# Minibinder design against a bacterial FeS assembly SUF system protein

The target is an FeS assembly SUF system protein from bacteria.

Target sequence: MEPLRRRFPLGAATGEGGEVAPTPAAPPHPGGGPPGTCAPACEPLRQRVIAALHTVHDPELPADLVELGLVYRLDVEAGGQVAIAMTLTAPGCPVAQTFPGEVEQTVRQVAGVTEAKVTLVWDPPWGPDRMSQVARLQVGML

Starting binder sequence: SKYYRRHLRIMKRELKKVKRVLRRLKKSKKKSKERELQYRQALQAIKLFKKFKKNKKKGRQYFKIFQIIYNYYIQ

This is the structural model for those sequences.
């Protein structure tokens, strides 16, 4: 059964105030990719997780979820616990019921990941200004 | 198909505003990064409508991109 406090807290072991910020205004992570907490020792695992996230595409857009700017926060802990805050391009989309689980499954398969949790967030709402130049080329919105 | 006809109707309605915005942007003597981006996106919306009519297999993709452009740059 199990145990733990909150099972796998989003964004650290800080307790219930642990909506550690679906707010995506945080500064860019120094190693690139989504903002979030990662000790220097965890950076190799973080990079493997980012590479895995690049394999996950939006069901309707020809670009991956990282390039679309859908990952608002990525937290990686020393024990291999990964927490992701992400959004979708439209809030009423039926994929909201299944897409977070697909992302979790993909991240769980990364070597060194012991737990993965994806939380959907809607604030701030997604817009095309979050897309990378690569995503803009792939979808034809240069 | 029912999906195609419905979404074609939506795009035709929204294209009226796209074309109106495009005409307004062509008349303006003021240039800005925002207006230039809006102009390019209006042109792309027209291209996506043509692609939607030509390639039904990618219709959902073209409609989705068209709708993003319309909602964020045109409307």

All structures here are computed models of the binder with its target, and every outcome is a prediction drawn from them rather than a measurement.

## Around the target's C-terminal M141 and L142

Trial 1 makes the binder mutation Q41M, and predicted affinity increases. On helix 2, Q41 lies against the target's M141 and hydrogen bonds to its backbone. Methionine gives up the bond but keeps the packing, which suggests that a nonpolar partner for M141 is worth more here than the polar link. This variant becomes the working design.

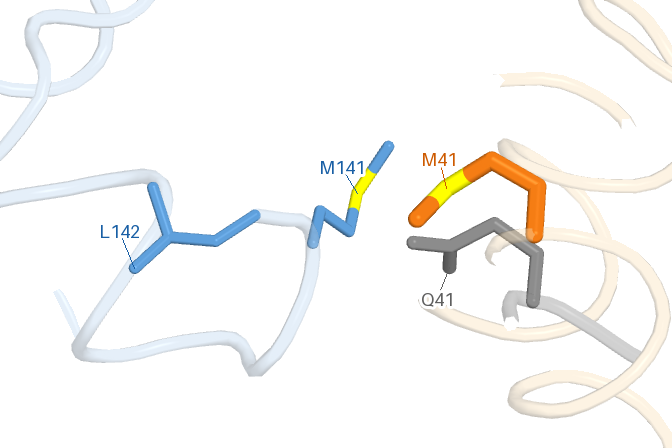
Q41M beside target M141 and L142, with the old side chain in gray, the new one in orange and target residues in blue. Dashes in these pictures mark polar contacts in a single prediction; the text goes by what most predictions agree on, which may be fewer bonds.

Trial 2, L37Q+M41K, comes out behind in the prediction. Binder L37 only grazes target R136, and glutamine finds no lasting partner. K41 still lies against target M141 and adds hydrogen bonds to the backbone of M141 and L142. However, binder R40 loses its own bond to L142, and binder Q44 loses its hold on target G140. The new bonds may simply replace existing ones, and the mutations are not carried forward.

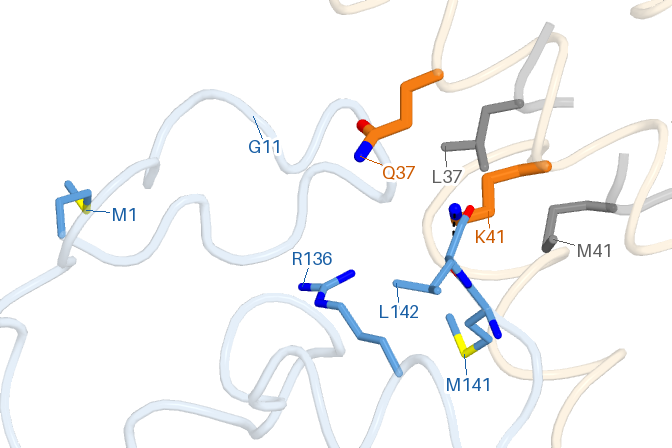
L37Q+M41K, with target residues including R136, M141 and L142.

With M41Y+R60K, trial 3 is expected to be a much weaker binder. Y41 hydrogen bonds to target R136 instead of covering M141, while position 60 loses a faint contact with target E60. The binder moves, breaking the R40 bond to target L142 and separating binder I68 from M141. An aromatic ring may be too bulky at 41, though it is not tested alone.

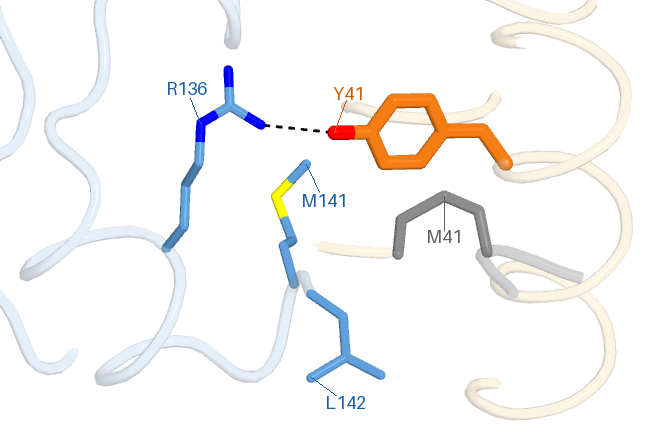
M41Y with target R136, M141 and L142.

Predicted affinity drops sharply in trial 4, M41I+Q44T. I41 makes no consistent contact, and the shorter T44 only brushes target M141, without glutamine's bond to the G140 backbone. The binder settles differently: its K51 picks up G140, but its R40 releases L142 and its I68 and Y73 leave M141. Both new side chains branch close to the backbone, which may limit their reach.

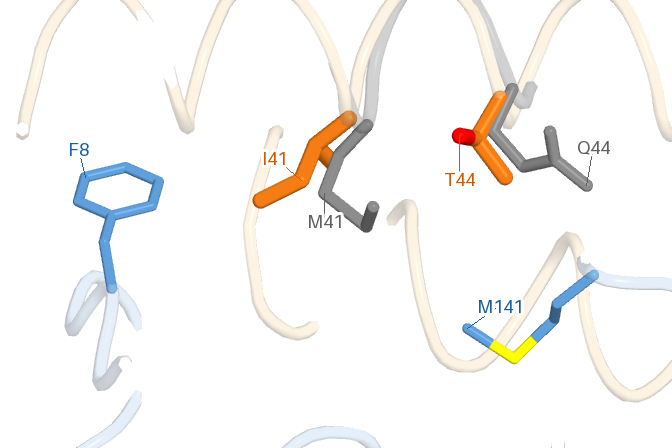
M41I+Q44T near target F8 and M141, with the old binder laid onto the new pose.

In trial 5, I69V on helix 3, predicted affinity decreases. Both isoleucine and valine rest against target M141, so the contacts show no clear cause. Valine is one carbon smaller and probably covers the methionine less fully. The working design keeps I69.

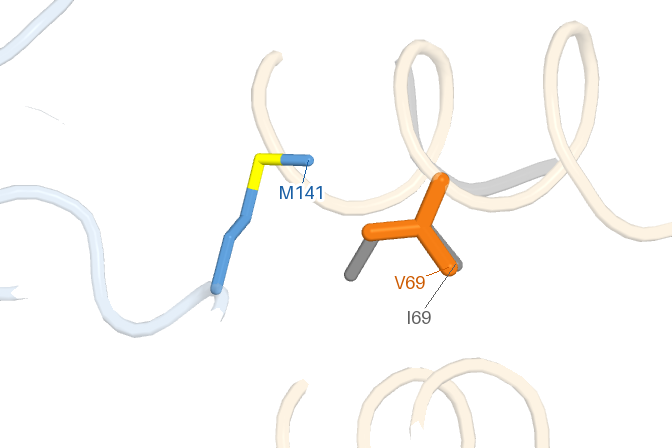
I69V next to target M141.

Trial 6 tests R40K and yields what is expected to be a weaker binder. R40, on helix 2, hydrogen bonds to the backbone of target L142, whereas lysine scarcely reaches that residue. The charge is unchanged, so arginine's length and broad hydrogen-bonding tip are probably what matter. R40 stays.

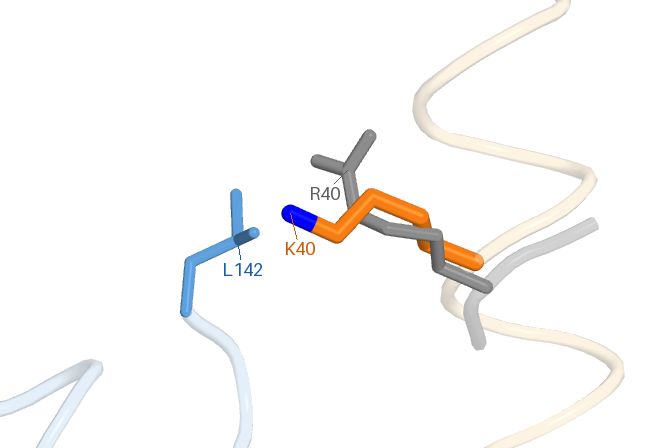
R40K next to target L142.

## The E60 and T89 loops and the rim of the M141 site

Trial 7 combines M41L+K64R and comes out ahead in the prediction. Leucine preserves the nonpolar contact with target M141. On helix 3, K64 lies along target E60 and L61, forms a salt bridge with E60 and hydrogen bonds to T89. Arginine retains all of this, and also packs against T89 and bonds to its backbone.

Binder Q44 loses its packing against target G140 but keeps the hydrogen bond. Arginine's fuller engagement of T89 is a plausible source of the gain, although leucine may contribute too. Both mutations enter the working design.

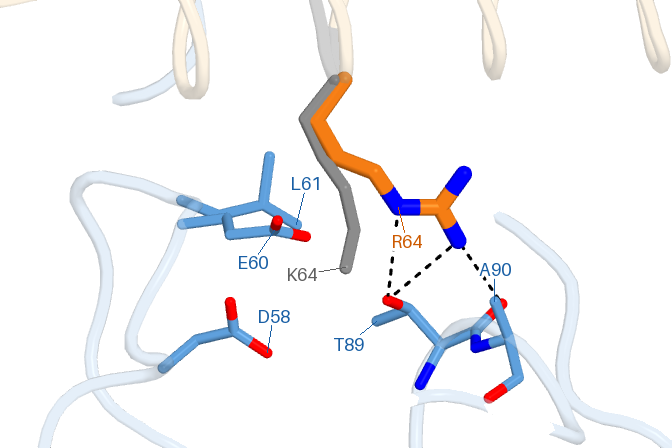
K64R among target D58, E60, L61, T89 and A90.

I69E, in trial 8, falls far behind in the prediction. Glutamate still touches target M141 and adds a hydrogen bond to the L142 backbone, but the binder changes position. Its L41 slides from M141 to L142, its Q44 also meets L142, and its Y73 loses both packing with M141 and a hydrogen bond to target R136. A charge beside the methionine probably disrupts the nonpolar cluster. Together with I69V, this favors a full-sized hydrophobic side chain at 69.

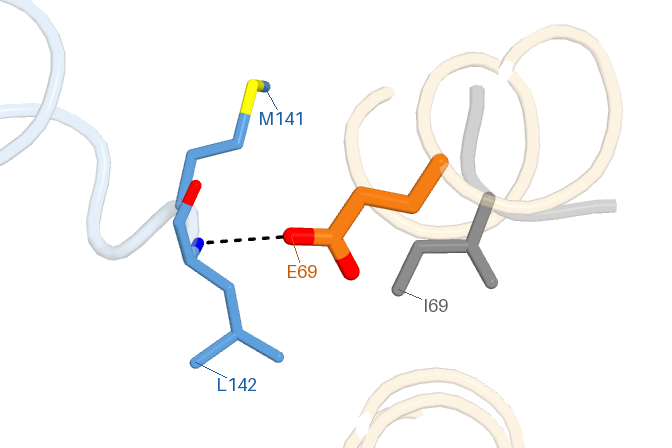
I69E with target M141 and L142, with the old binder laid onto the new pose.

For trial 9, L37E+Y73H, predicted affinity decreases. Binder L37 makes only glancing contact with target M141 and L142, and glutamate instead forms a salt bridge with target R136. Meanwhile, histidine at 73 loses tyrosine's hydrogen bond to R136 and hardly meets target P128 or M141. An exposed salt bridge may be poor compensation for the larger ring's packing.

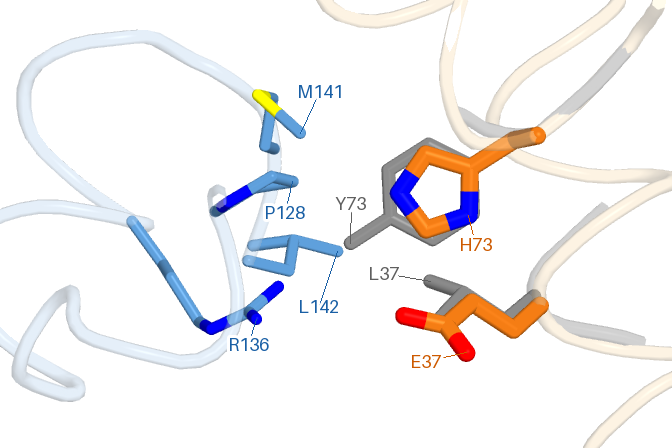
L37E+Y73H with target P128, R136, M141 and L142.

Trial 10, L41I+R64K, is expected to bind far more weakly. Lysine keeps the salt bridge to target E60 but gives up arginine's extra contacts with T89, and isoleucine only skims target M141. As the binder shifts, its I65 leaves M141 and its Y73 releases R136. Lysine was accommodated at 64 earlier, and isoleucine at 41 also made poor contact in trial 4, so the shape of I41 is a likely contributor.

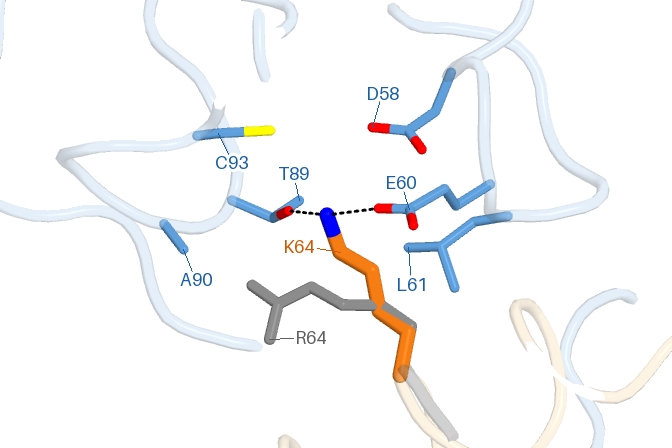
R64K with surrounding target residues, including E60, L61 and T89.

## The nonpolar patch of target L61, V139 and M141

In trial 11, L41M+I65L, predicted affinity decreases steeply. On helix 3, L65 touches the same target residues as I65: L61, V139 and M141. Yet the binder is displaced, and its M41 now makes only marginal contact with M141. Binder Q44 moves onto M141, while binder I68 loses L61 and M141 and Y73 loses its bond to R136. Methionine served well at 41 before, which hints that leucine's different branching at 65 unsettles the fit.

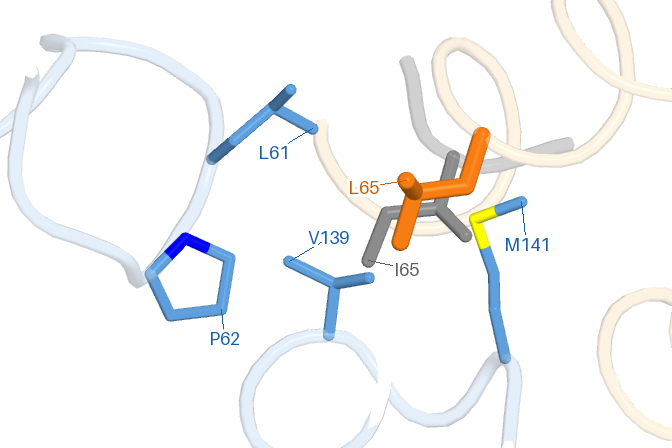
I65L with target L61, P62, V139 and M141.

Trial 12 introduces I65A alone and comes out far behind in the prediction. Alanine only just reaches target L61 and V139 and misses M141. The binder repositions, bringing its Q44 against target G140 and M141 but pulling its Y73 off M141 and R136. The side chain at 65 appears to fill a central space that a methyl group cannot.

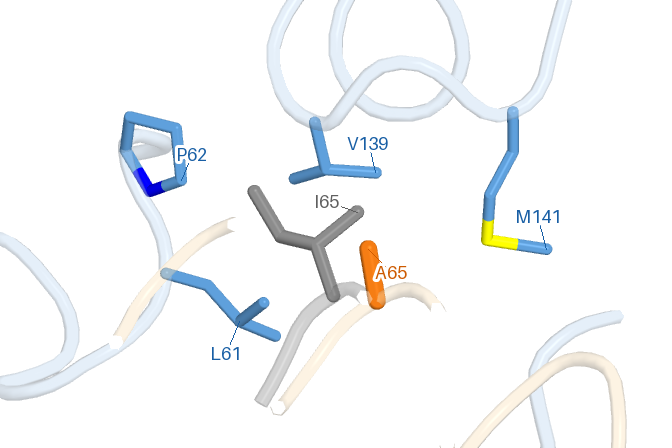
I65A facing target L61, P62, V139 and M141.

The R64M+I65L variant of trial 13 is expected to be a much weaker binder. The model cannot place it reliably, so its contacts are unknown. Methionine lacks the charge and hydrogen-bond donors that R64 offers target E60 and T89, and leucine at 65 was already under suspicion in trial 11. Either or both could be responsible.

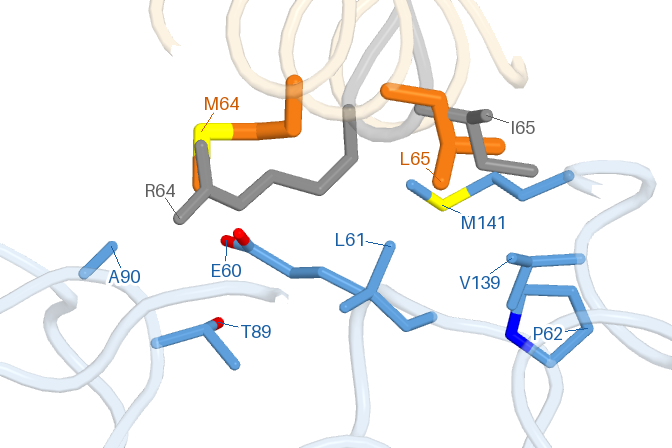
R64M+I65L with target residues including E60, L61, T89, V139 and M141.

## The helix 3 tyrosines and their surroundings

Trial 14 pairs R64F+Y73F, and predicted affinity falls by a wide margin. Here too, the binder's placement is too uncertain to interpret. Chemically, F64 cannot form arginine's salt bridge with target E60 or its hydrogen bonds to T89, and F73 lacks the hydroxyl that tyrosine can offer target R136. The cost of each loss cannot be separated.

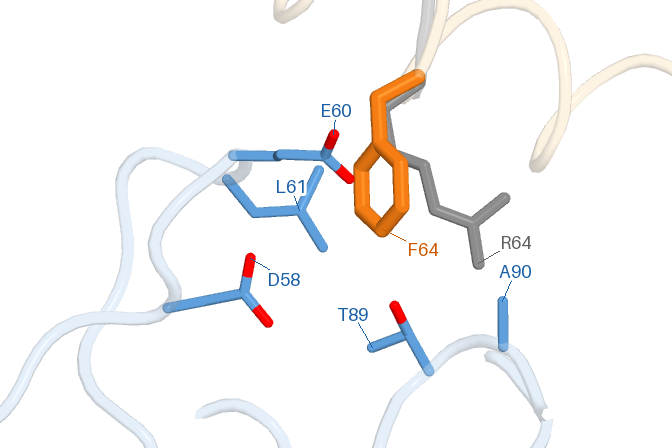
R64F near target E60, L61 and T89, with the variant laid onto the earlier design's pose.

Q44N+Y73K leaves trial 15 far behind in the prediction. The shorter N44 rests on target M141 instead of bonding to the G140 backbone, and K73 keeps none of tyrosine's contacts with target P128, M141 and R136. Lysine may also be repelled by R136.

The binder adopts another position, in which its L37 meets target D129, its L48 meets M141 and its K51 bonds to G140. These contacts evidently do not make up for the losses, which include binder L41's contact with M141 and part of R64's grip on T89.

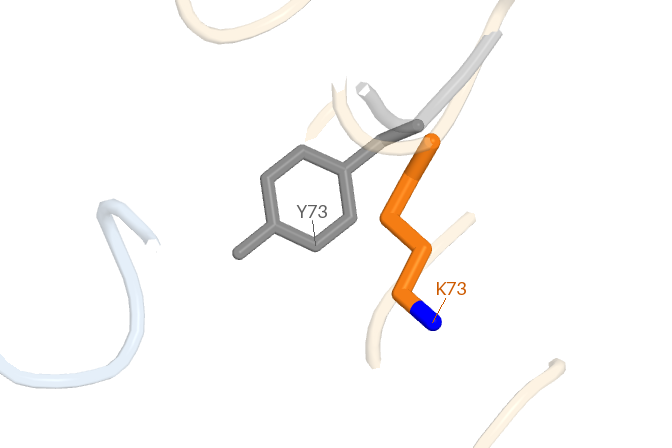
Y73K, with the old binder laid onto the new pose and no target residue close enough to be drawn.

Trial 16, L37Y+I65V, leaves predicted affinity about the same. Where leucine hardly touched the target, Y37 packs against target M1 and M141 and hydrogen bonds to R136 and the M141 backbone. V65 holds on to target V139 and M141 but loses L61, and binder Y73 gives up its bond to R136. Gains and losses may cancel, or both mutations may be nearly neutral. The working design is unchanged.

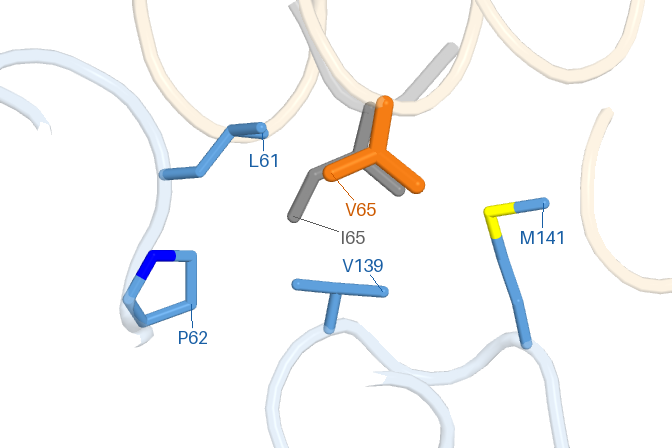
I65V with target L61, P62, V139 and M141.

With Y72M in trial 17, predicted affinity decreases greatly. Y72, on helix 3, lies over target G127 and P128 and hydrogen bonds to the W126 backbone. The variant has no dependable modelled position. Methionine offers neither a flat ring for the glycine and proline nor a hydroxyl for the backbone, so either feature, or both, may anchor this end of the helix.

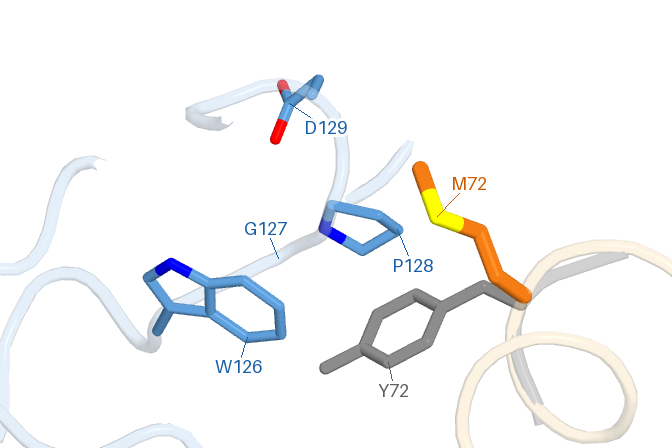
Y72M near target W126, G127, P128 and D129, with the variant laid onto the earlier design's pose.

## The interface as a whole

The best design overall is that of trial 7, which differs from the start by Q41L+K64R. It is predicted to bind far more strongly than the starting design, and its interface is modelled with confidence.

Final binder sequence: SKYYRRHLRIMKRELKKVKRVLRRLKKSKKKSKERELQYRLALQAIKLFKKFKKNKKKGRQYFRIFQIIYNYYIQ

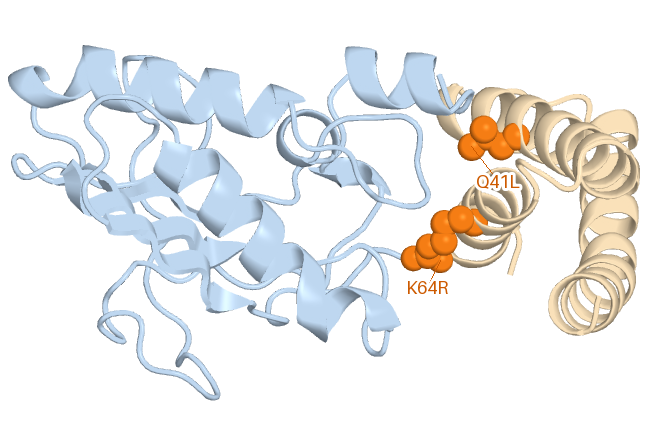
The final complex, with the target in pale blue, the binder in pale orange and the mutated side chains L41 and R64 as orange spheres.

The predictions favor a nonpolar cluster around target M141, extending to L61 and V139. Binder position 41 does best in designs with leucine or methionine, while those with lysine, tyrosine or isoleucine there all lose ground, though always alongside another mutation. Isoleucine is favored at 65 and 69, with valine tolerated at 65 in the company of Y37. Binder I68, never mutated, connects this cluster to target W126 and P128.

Around that core, the predictions favor long polar side chains and tyrosines. Binder R64 bridges target E60 and T89, R40 reaches the L142 backbone, and Q44 reaches the G140 backbone. Binder Y72 covers the target's W126–P128 loop, and Y73 spans P128, M141 and R136. The evidence is direct for R40 and Y72, and comes from paired mutations for the others.

The predictions argue against alanine and probably leucine at 65, a smaller or acidic residue at 69, a nonpolar residue at 64, and replacing either tyrosine. New hydrogen bonds or salt bridges bring no predicted gain in these trials when the existing packing or backbone bonds are lost along the way.